# Minibinder substitutions against a DUF4258 domain-containing protein

The target is a DUF4258 domain-containing protein from the Patescibacteria group.

Target sequence: MAKFIQSANLFEVRSVLGKNIRTTKRYWEFIVKFKHAELENKLPEVLKTIQKAQFVYQDTEHKEIFLYYYKINKHWICAVCRHLSQDGFLVTAYLTAKSKRRGIKVWPKKK

Starting binder sequence: DDEDLTPEEYEARARRILERLNALVDDEAATVEDYRAFRRRHRRFFERAMRHLLGNKDVDPDLRQLALFFSGYP

Predicted starting complex, target first:
Amino acid sequence: MAKFIQSANLFEVRSVLGKNIRTTKRYWEFIVKFKHAELENKLPEVLKTIQKAQFVYQDTEHKEIFLYYYKINKHWICAVCRHLSQDGFLVTAYLTAKSKRRGIKVWPKKK
Amino acid sequence: DDEDLTPEEYEARARRILERLNALVDDEAATVEDYRAFRRRHRRFFERAMRHLLGNKDVDPDLRQLALFFSGYP
């Protein structure tokens, strides 16, 4: 059986927080087919959200979870990423009408 | 109906569910409703299992990630 997250990367990009965030082709297939069909052709936008997020929040319930937000056109993309010790992994992504703030804002940092 | 499973039972059930999810993804005849029914069937299990799978670093990383996929986030 194909591995879920322990297989070849579909992408690996450096987030605005300096964390390398990845996912596999298999896991991306799960997101698109199982939760968010609207993202089938929006992988570049999800990558941009991670790399260029306008806001990032750290979840208070699960402190390894960071929510990256970027506004594209008339909607926001939220990329939910798990930060691990060496890298990070995309948990899910979705379109939303507003940046819903969950947790503690960690980006932008004060100058 | 929230049964207290042993860590081994949680891991074993999660692995069977992962295998079925992989089969659904590979099944070109599977419909959107097949995926929705699959998620409804297993959502309660993963909501219960979350603390047992995520809190144990010895658990297969694939199963830990699966728990997050099914619960907690859109």

All structures and binding effects described here are computed predictions rather than laboratory measurements.

## Step 1: Leu18 to Trp, Glu19 to Gln, Asp26 to Arg

The predicted grip of this variant on the target loosens. In the binder's first helix, Leu18 rests against target Phe4, whereas Trp lies against target Arg26 in a shifted pose. Gln19 gives up the contact with target Met1. Replacing Asp26 turns a salt bridge with target Arg26 into a meeting of positive charges, a plausible cost. The starting design remains the current lead.

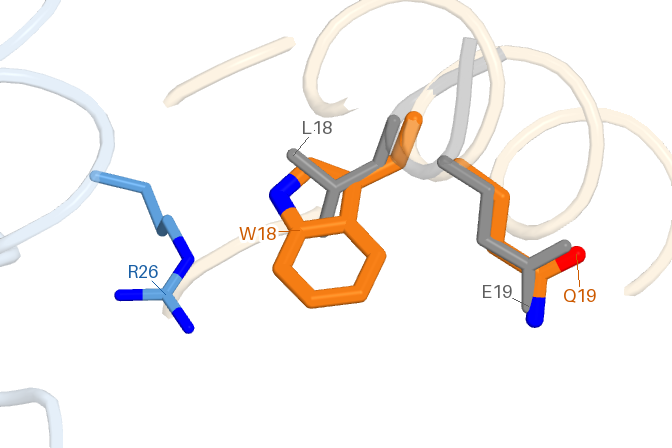
Leu18 to Trp and Glu19 to Gln with target Arg26, showing old side chains in gray, new ones in orange and target residues in blue. Here and below, any dashes link polar atoms that lie close in one sampled model; some don't hold up in repeat predictions, and the text doesn't count them.

## Step 2: Ala23 to Pro, Arg64 to Gln, Leu66 to Met

Should these substitutions be made, recognition of the target is expected to deteriorate. In the third helix, Gln64 removes a like-charge approach to target Arg82 and meets target Phe89, while Met66 trades target Phe4 for Phe30. Position 23 has no steady contact either way, but proline may distort the first helix. The pose shifts, and the set is dropped.

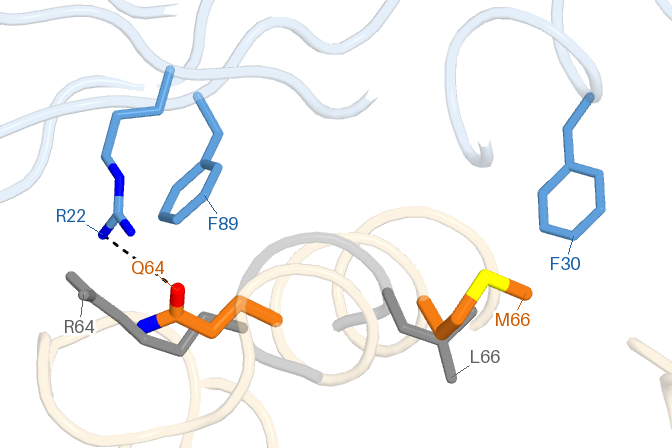
Leu66 to Met and Arg64 to Gln, with target Arg22, Phe30 and Phe89.

## Step 3: Leu18 to Val, Phe38 to Thr

Following these substitutions, the binder is predicted to bind more weakly. The shorter Val18 no longer reaches target Phe4, and the pose moves. Position 38, in the second helix, makes no steady target contact before or after, so any effect there may come through the binder's own packing. Neither is kept.

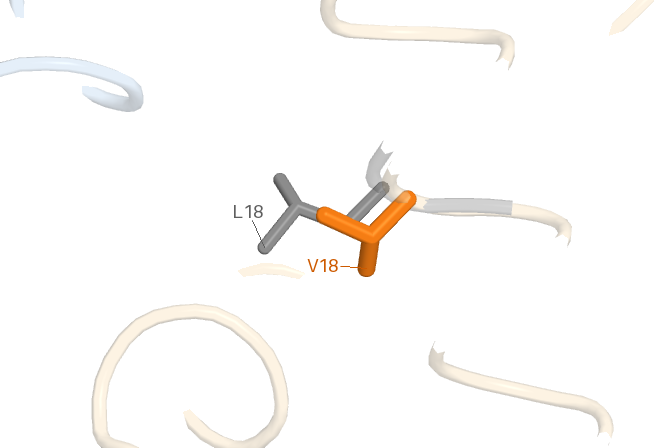
Leu18 to Val, with no target residue near enough to draw.

## Step 4: Asn22 to Asp, Ala23 to Gly, Val25 to Pro, Leu54 to Met

The computed annotation for this set is strongly affinity-reducing. No reliable pose emerges, so the new contacts are unknown. In the current lead, binder Asn22 hydrogen-bonds to target Ala2 and Arg26, Val25 lies against target Arg26 and Phe30, and Leu54 only grazes the target. Glycine and proline may unsettle the first helix. The set is discarded.

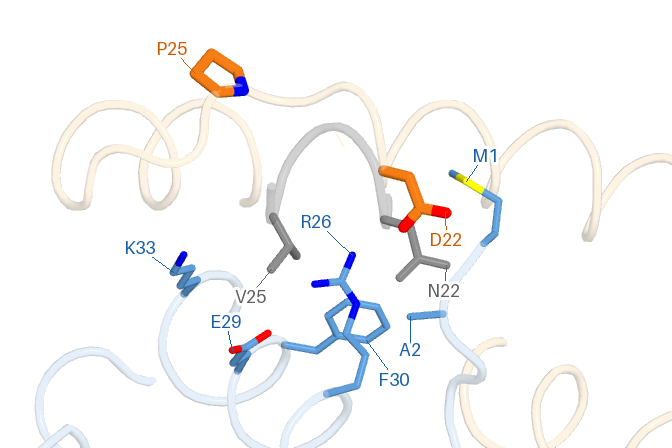
Asn22 to Asp and Val25 to Pro laid onto the earlier pose, with target Ala2, Arg26 and Phe30.

## Step 5: Asn22 to His, Val25 to Leu

The modelled grip of this variant tightens. Binder His22 leans against target Arg26 in place of the asparagine's hydrogen bonds. Leu25 keeps the valine's contacts and extends its packing to target Glu29 and Lys33. Fuller coverage of this target helix may explain the gain, although the pose also shifts and neither substitution is tested alone. The variant becomes the current lead.

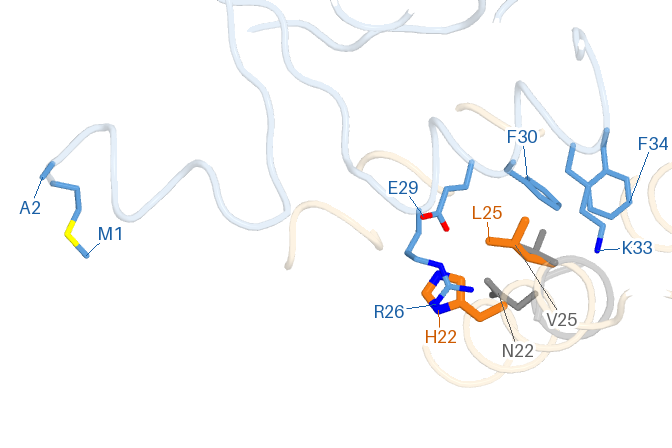
Val25 to Leu and Asn22 to His, with target Arg26, Glu29, Phe30 and Lys33.

## Step 6: Leu21 to Val

Should Leu21 to Val be made, predicted recognition continues essentially unaltered. The smaller side chain loses touch with target Phe30, while binder Gln65 gains a hydrogen bond to target Thr24. The lost contact appears dispensable or compensated in this pose. The current lead keeps Leu21.

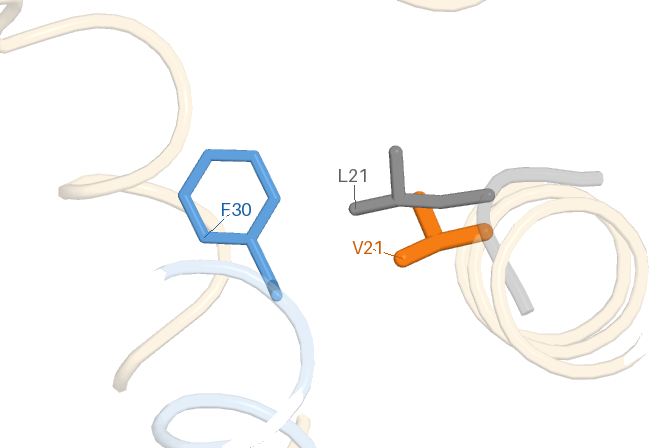
Leu21 to Val, with target Phe30.

## Step 7: Arg39 to Val, Phe69 to Ala

Following this pair, the binder is expected to bind more weakly. Position 39 has no steady contact with either side chain. Ala69, in the third helix, still meets target Tyr27 and Phe30, though with much less surface than a ring offers. The binder's tail also loses hydrogen bonds, from Tyr73 to target Asp59 and from Pro74 to target His36, which may contribute. The pair is set aside.

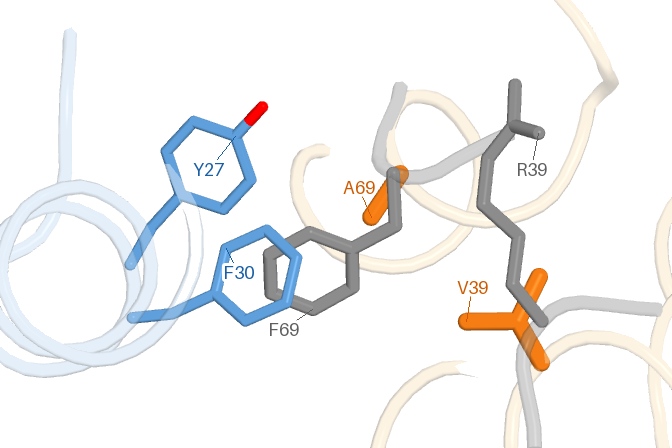
Phe69 to Ala and Arg39 to Val, with target Tyr27 and Phe30.

## Step 8: Arg64 to Lys

The predicted annotation for Arg64 to Lys is affinity-reducing. Both side chains lie against target Phe89 and near the positive target Arg22, but only arginine forms a salt bridge with target Asp87. Its longer reach probably matters in this pose, and the same tail hydrogen bonds disappear as in the previous step. Arg64 stays.

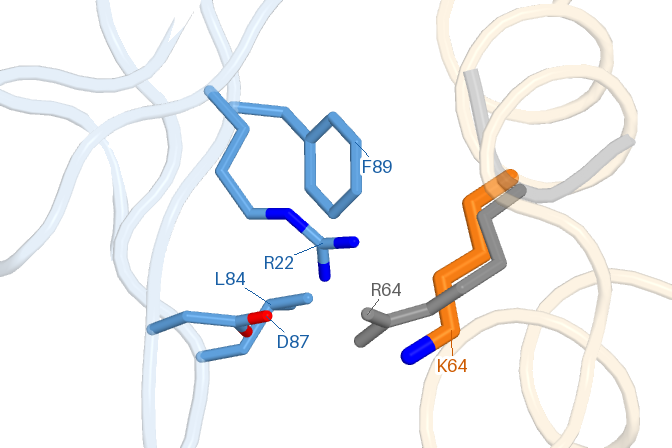
Arg64 to Lys, with target Arg22, Asp87 and Phe89.

## Step 9: Leu21 to Val, Tyr35 to Lys, Pro61 to Glu

This variant's grip on the target is predicted to tighten. In a shifted pose, binder Val21 nestles against target Phe4, Phe30 and Phe34, where leucine met only Phe30. Binder Lys35 keeps the tyrosine's contact with target Phe34 and swaps Phe30 for Lys33. Glu61 replaces a marginal proline contact with packing on target Ile5 and a salt bridge to target Arg82.

Since Val21 alone is neutral, the gain probably depends on the other substitutions or on the combination. All three enter the current lead.

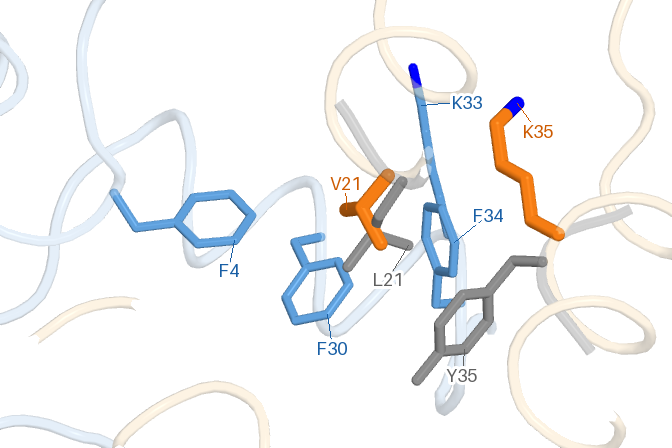
Tyr35 to Lys and Leu21 to Val, with target Phe4, Phe30, Lys33 and Phe34.

## Step 10: Gln65 to Leu

Should Gln65 to Leu be made, recognition is expected to improve. In the binder's third helix, glutamine hydrogen-bonds to target Tyr27 and the backbone of target Leu90. Leucine gives up those bonds, keeps the packing on target Tyr27 and Phe89, and adds Ile5 and Val91. This largely hydrophobic site seems to reward nonpolar filling more than a buried amide. Leu65 is carried forward.

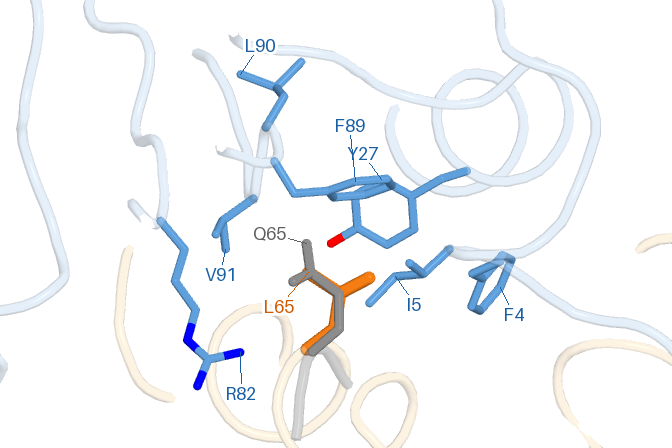
Gln65 to Leu, with target Ile5, Tyr27, Phe89, Leu90 and Val91.

## Step 11: Lys35 to Trp, Pro74 to Val

Following these substitutions, the modelled binder binds far more weakly. Trp35 exchanges target Lys33 for Phe30 and keeps Phe34. The terminal Pro74 lies on target Tyr94, with its backbone hydrogen-bonded to target Lys35, His36 and Thr92. Valine loses all of these and sits against target Val80 and Thr92. Losing this anchor is a likely cause, though Trp35 may contribute. Neither is kept.

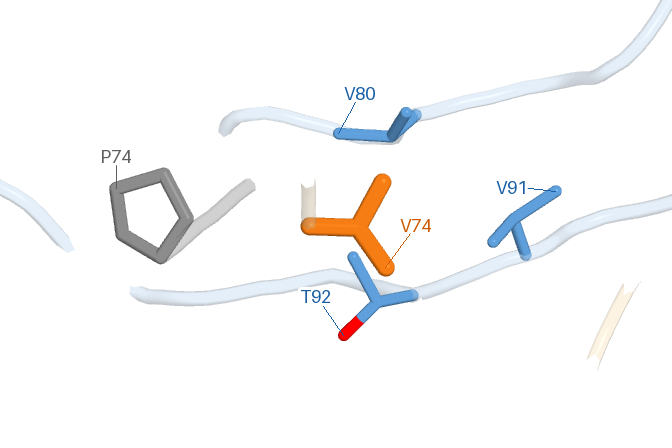
Pro74 to Val, with target Val80, Val91 and Thr92.

## Step 12: Arg39 to Val, Met50 to Ile, Phe69 to Ala, Phe70 to Ile

The computed annotation for this set is affinity-enhancing. Binder Arg39 now sits close to the positive target Lys35; valine removes that repulsion, gives up a hydrogen bond to the backbone of target Phe34 and packs against that residue instead. Ala69 sheds the ring's contacts with target Phe30, Ile31, Phe34 and Lys35 but retains its backbone bond to Lys35. Ile50 and Ile70 only brush target His62 and Phe30, respectively.

Lost packing does not explain a gain, but charge relief might. In step 7, where Val39 and Ala69 fare worse, Arg39 has no such repulsion to relieve, although the accompanying residues also differ. All four join the current lead.

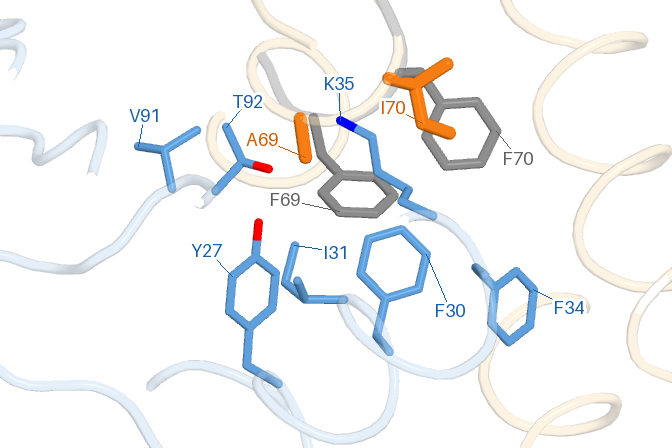
Phe69 to Ala and Phe70 to Ile, with target Phe30, Ile31, Phe34 and Lys35.

## Step 13: Leu24 to Phe, Asp62 to Leu, Ile70 to Val

The predicted grip of this variant loosens sharply. No dependable pose is found. In the current lead, binder Leu24 touches target Phe34, Ile70 contributes little contact, and Asp62 hydrogen-bonds to the backbone of target Phe4 and Ile5. A leucine side chain cannot make those bonds, which makes position 62 a suspect. The set is dropped.

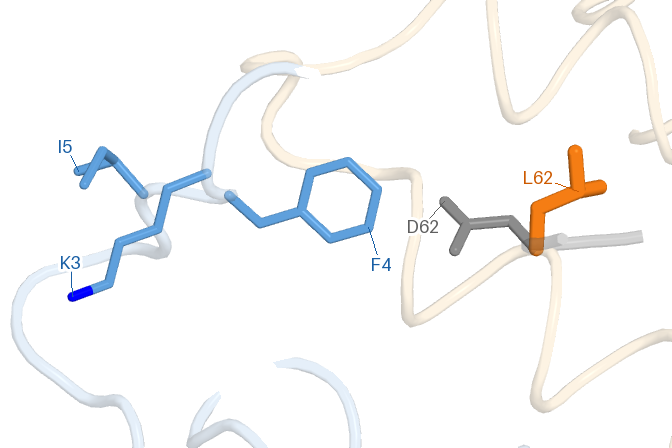
Asp62 to Leu, with target Lys3, Phe4 and Ile5.

## Step 14: Lys35 to Tyr, Ala69 to Met

Should this pair be introduced, modelled recognition deteriorates. Binder Tyr35 trades target Lys33 for Phe30, and Met69 adds packing on target Tyr27, Phe30 and Lys35. Meanwhile, binder Val21 and Val39 lose target Phe34, and Leu66 loses target Phe30. The larger side chains may crowd their neighbours off these rings. The current lead is unchanged.

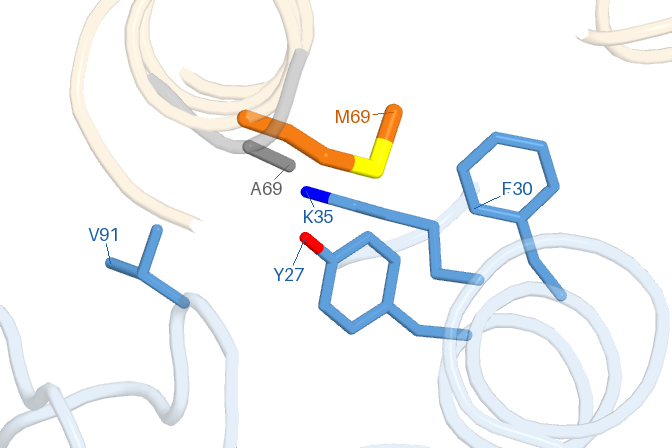
Ala69 to Met, with target Tyr27, Phe30 and Lys35.

## Step 15: Leu25 to Val, Pro74 to Phe

Following these substitutions, predicted binding is much weaker. The pose shifts, and binder Val25 retains packing only on target Glu29, losing Phe4, Arg26, Phe30 and Phe34 while gaining a backbone bond to Lys33. Phe74 moves against target Asp59, His62, Ile65, Val80 and Arg102, abandoning the proline's backbone bonds. Either loss could account for the decline, and neither substitution is kept.

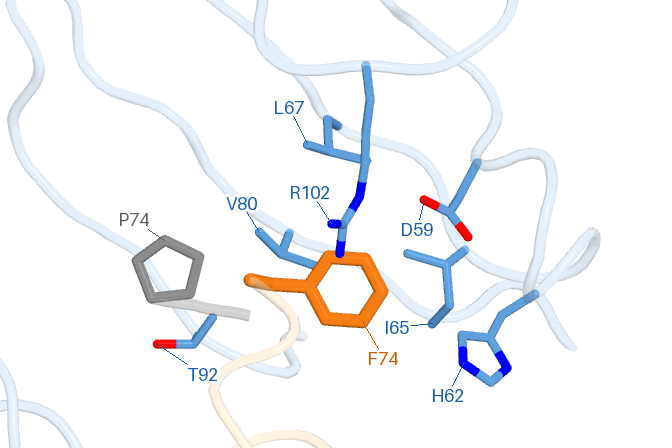
Pro74 to Phe, with target Asp59, His62, Ile65, Val80 and Arg102.

## Step 16: Glu19 to Arg, Asp62 to Gly, Leu65 to Thr

The predicted annotation for this set is strongly affinity-reducing. The variant has no credible pose. Binder Glu19 has no steady contact to lose, but Gly62 removes the carboxylate that holds the target backbone, and Thr65 puts a smaller, polar group where leucine fills a hydrophobic site. Both are plausible causes. The set is discarded.

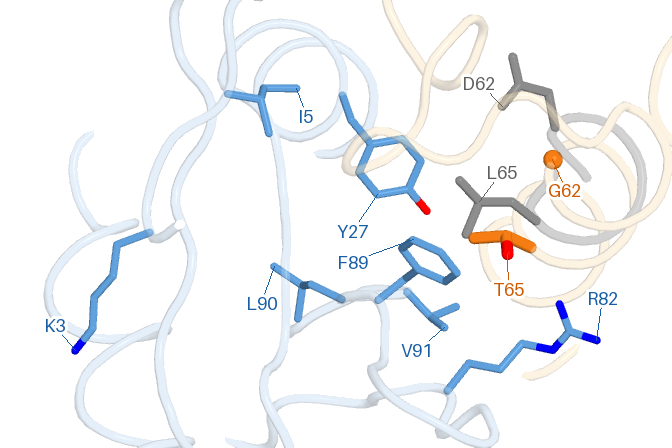
Leu65 to Thr and Asp62 to Gly, with target Ile5, Tyr27, Phe89 and Val91.

## The final design and what the predictions favor

The best design is the lead from step 12, which accumulates the substitutions of steps 5, 9, 10 and 12. It is predicted to bind far better than the starting design, with a confidently modelled interface.

Final binder sequence: DDEDLTPEEYEARARRILERVHALLDDEAATVEDKRAFVRRHRRFFERAIRHLLGNKDVDEDLRLLALAISGYP

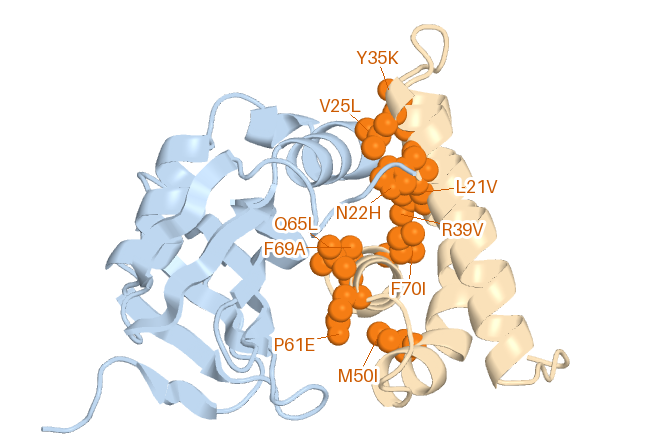
The final complex, with the target in pale blue, the binder in pale orange and side chains that differ from the start as orange spheres.

The predictions favor aliphatic side chains at binder positions 18, 21, 24, 25, 39 and 66, covering target Phe4, Phe30 and Phe34. Leucine at 65, against target Ile5, Tyr27, Phe89 and Val91, is the only gain isolated to one substitution.

Around these patches, the favored design sets binder Asp26 and His22 against target Arg26, Glu61 against target Arg82, and Asp62 against the backbone of target Phe4 and Ile5. Arginine is preferred to lysine at 64, although its bridge to target Asp87 is absent from the final pose. The binder's Tyr73 and Pro74 anchor its tail through hydrogen bonds to target Lys35, His36, Asp59 and Thr92.

Every variant replacing binder Asp62 or Pro74 fares far worse in the predictions, though always alongside other substitutions. With the same caveat, they argue against proline in the first helix, positive charge facing target Arg26 or Lys35, and renewed bulk at binder positions 35 and 69.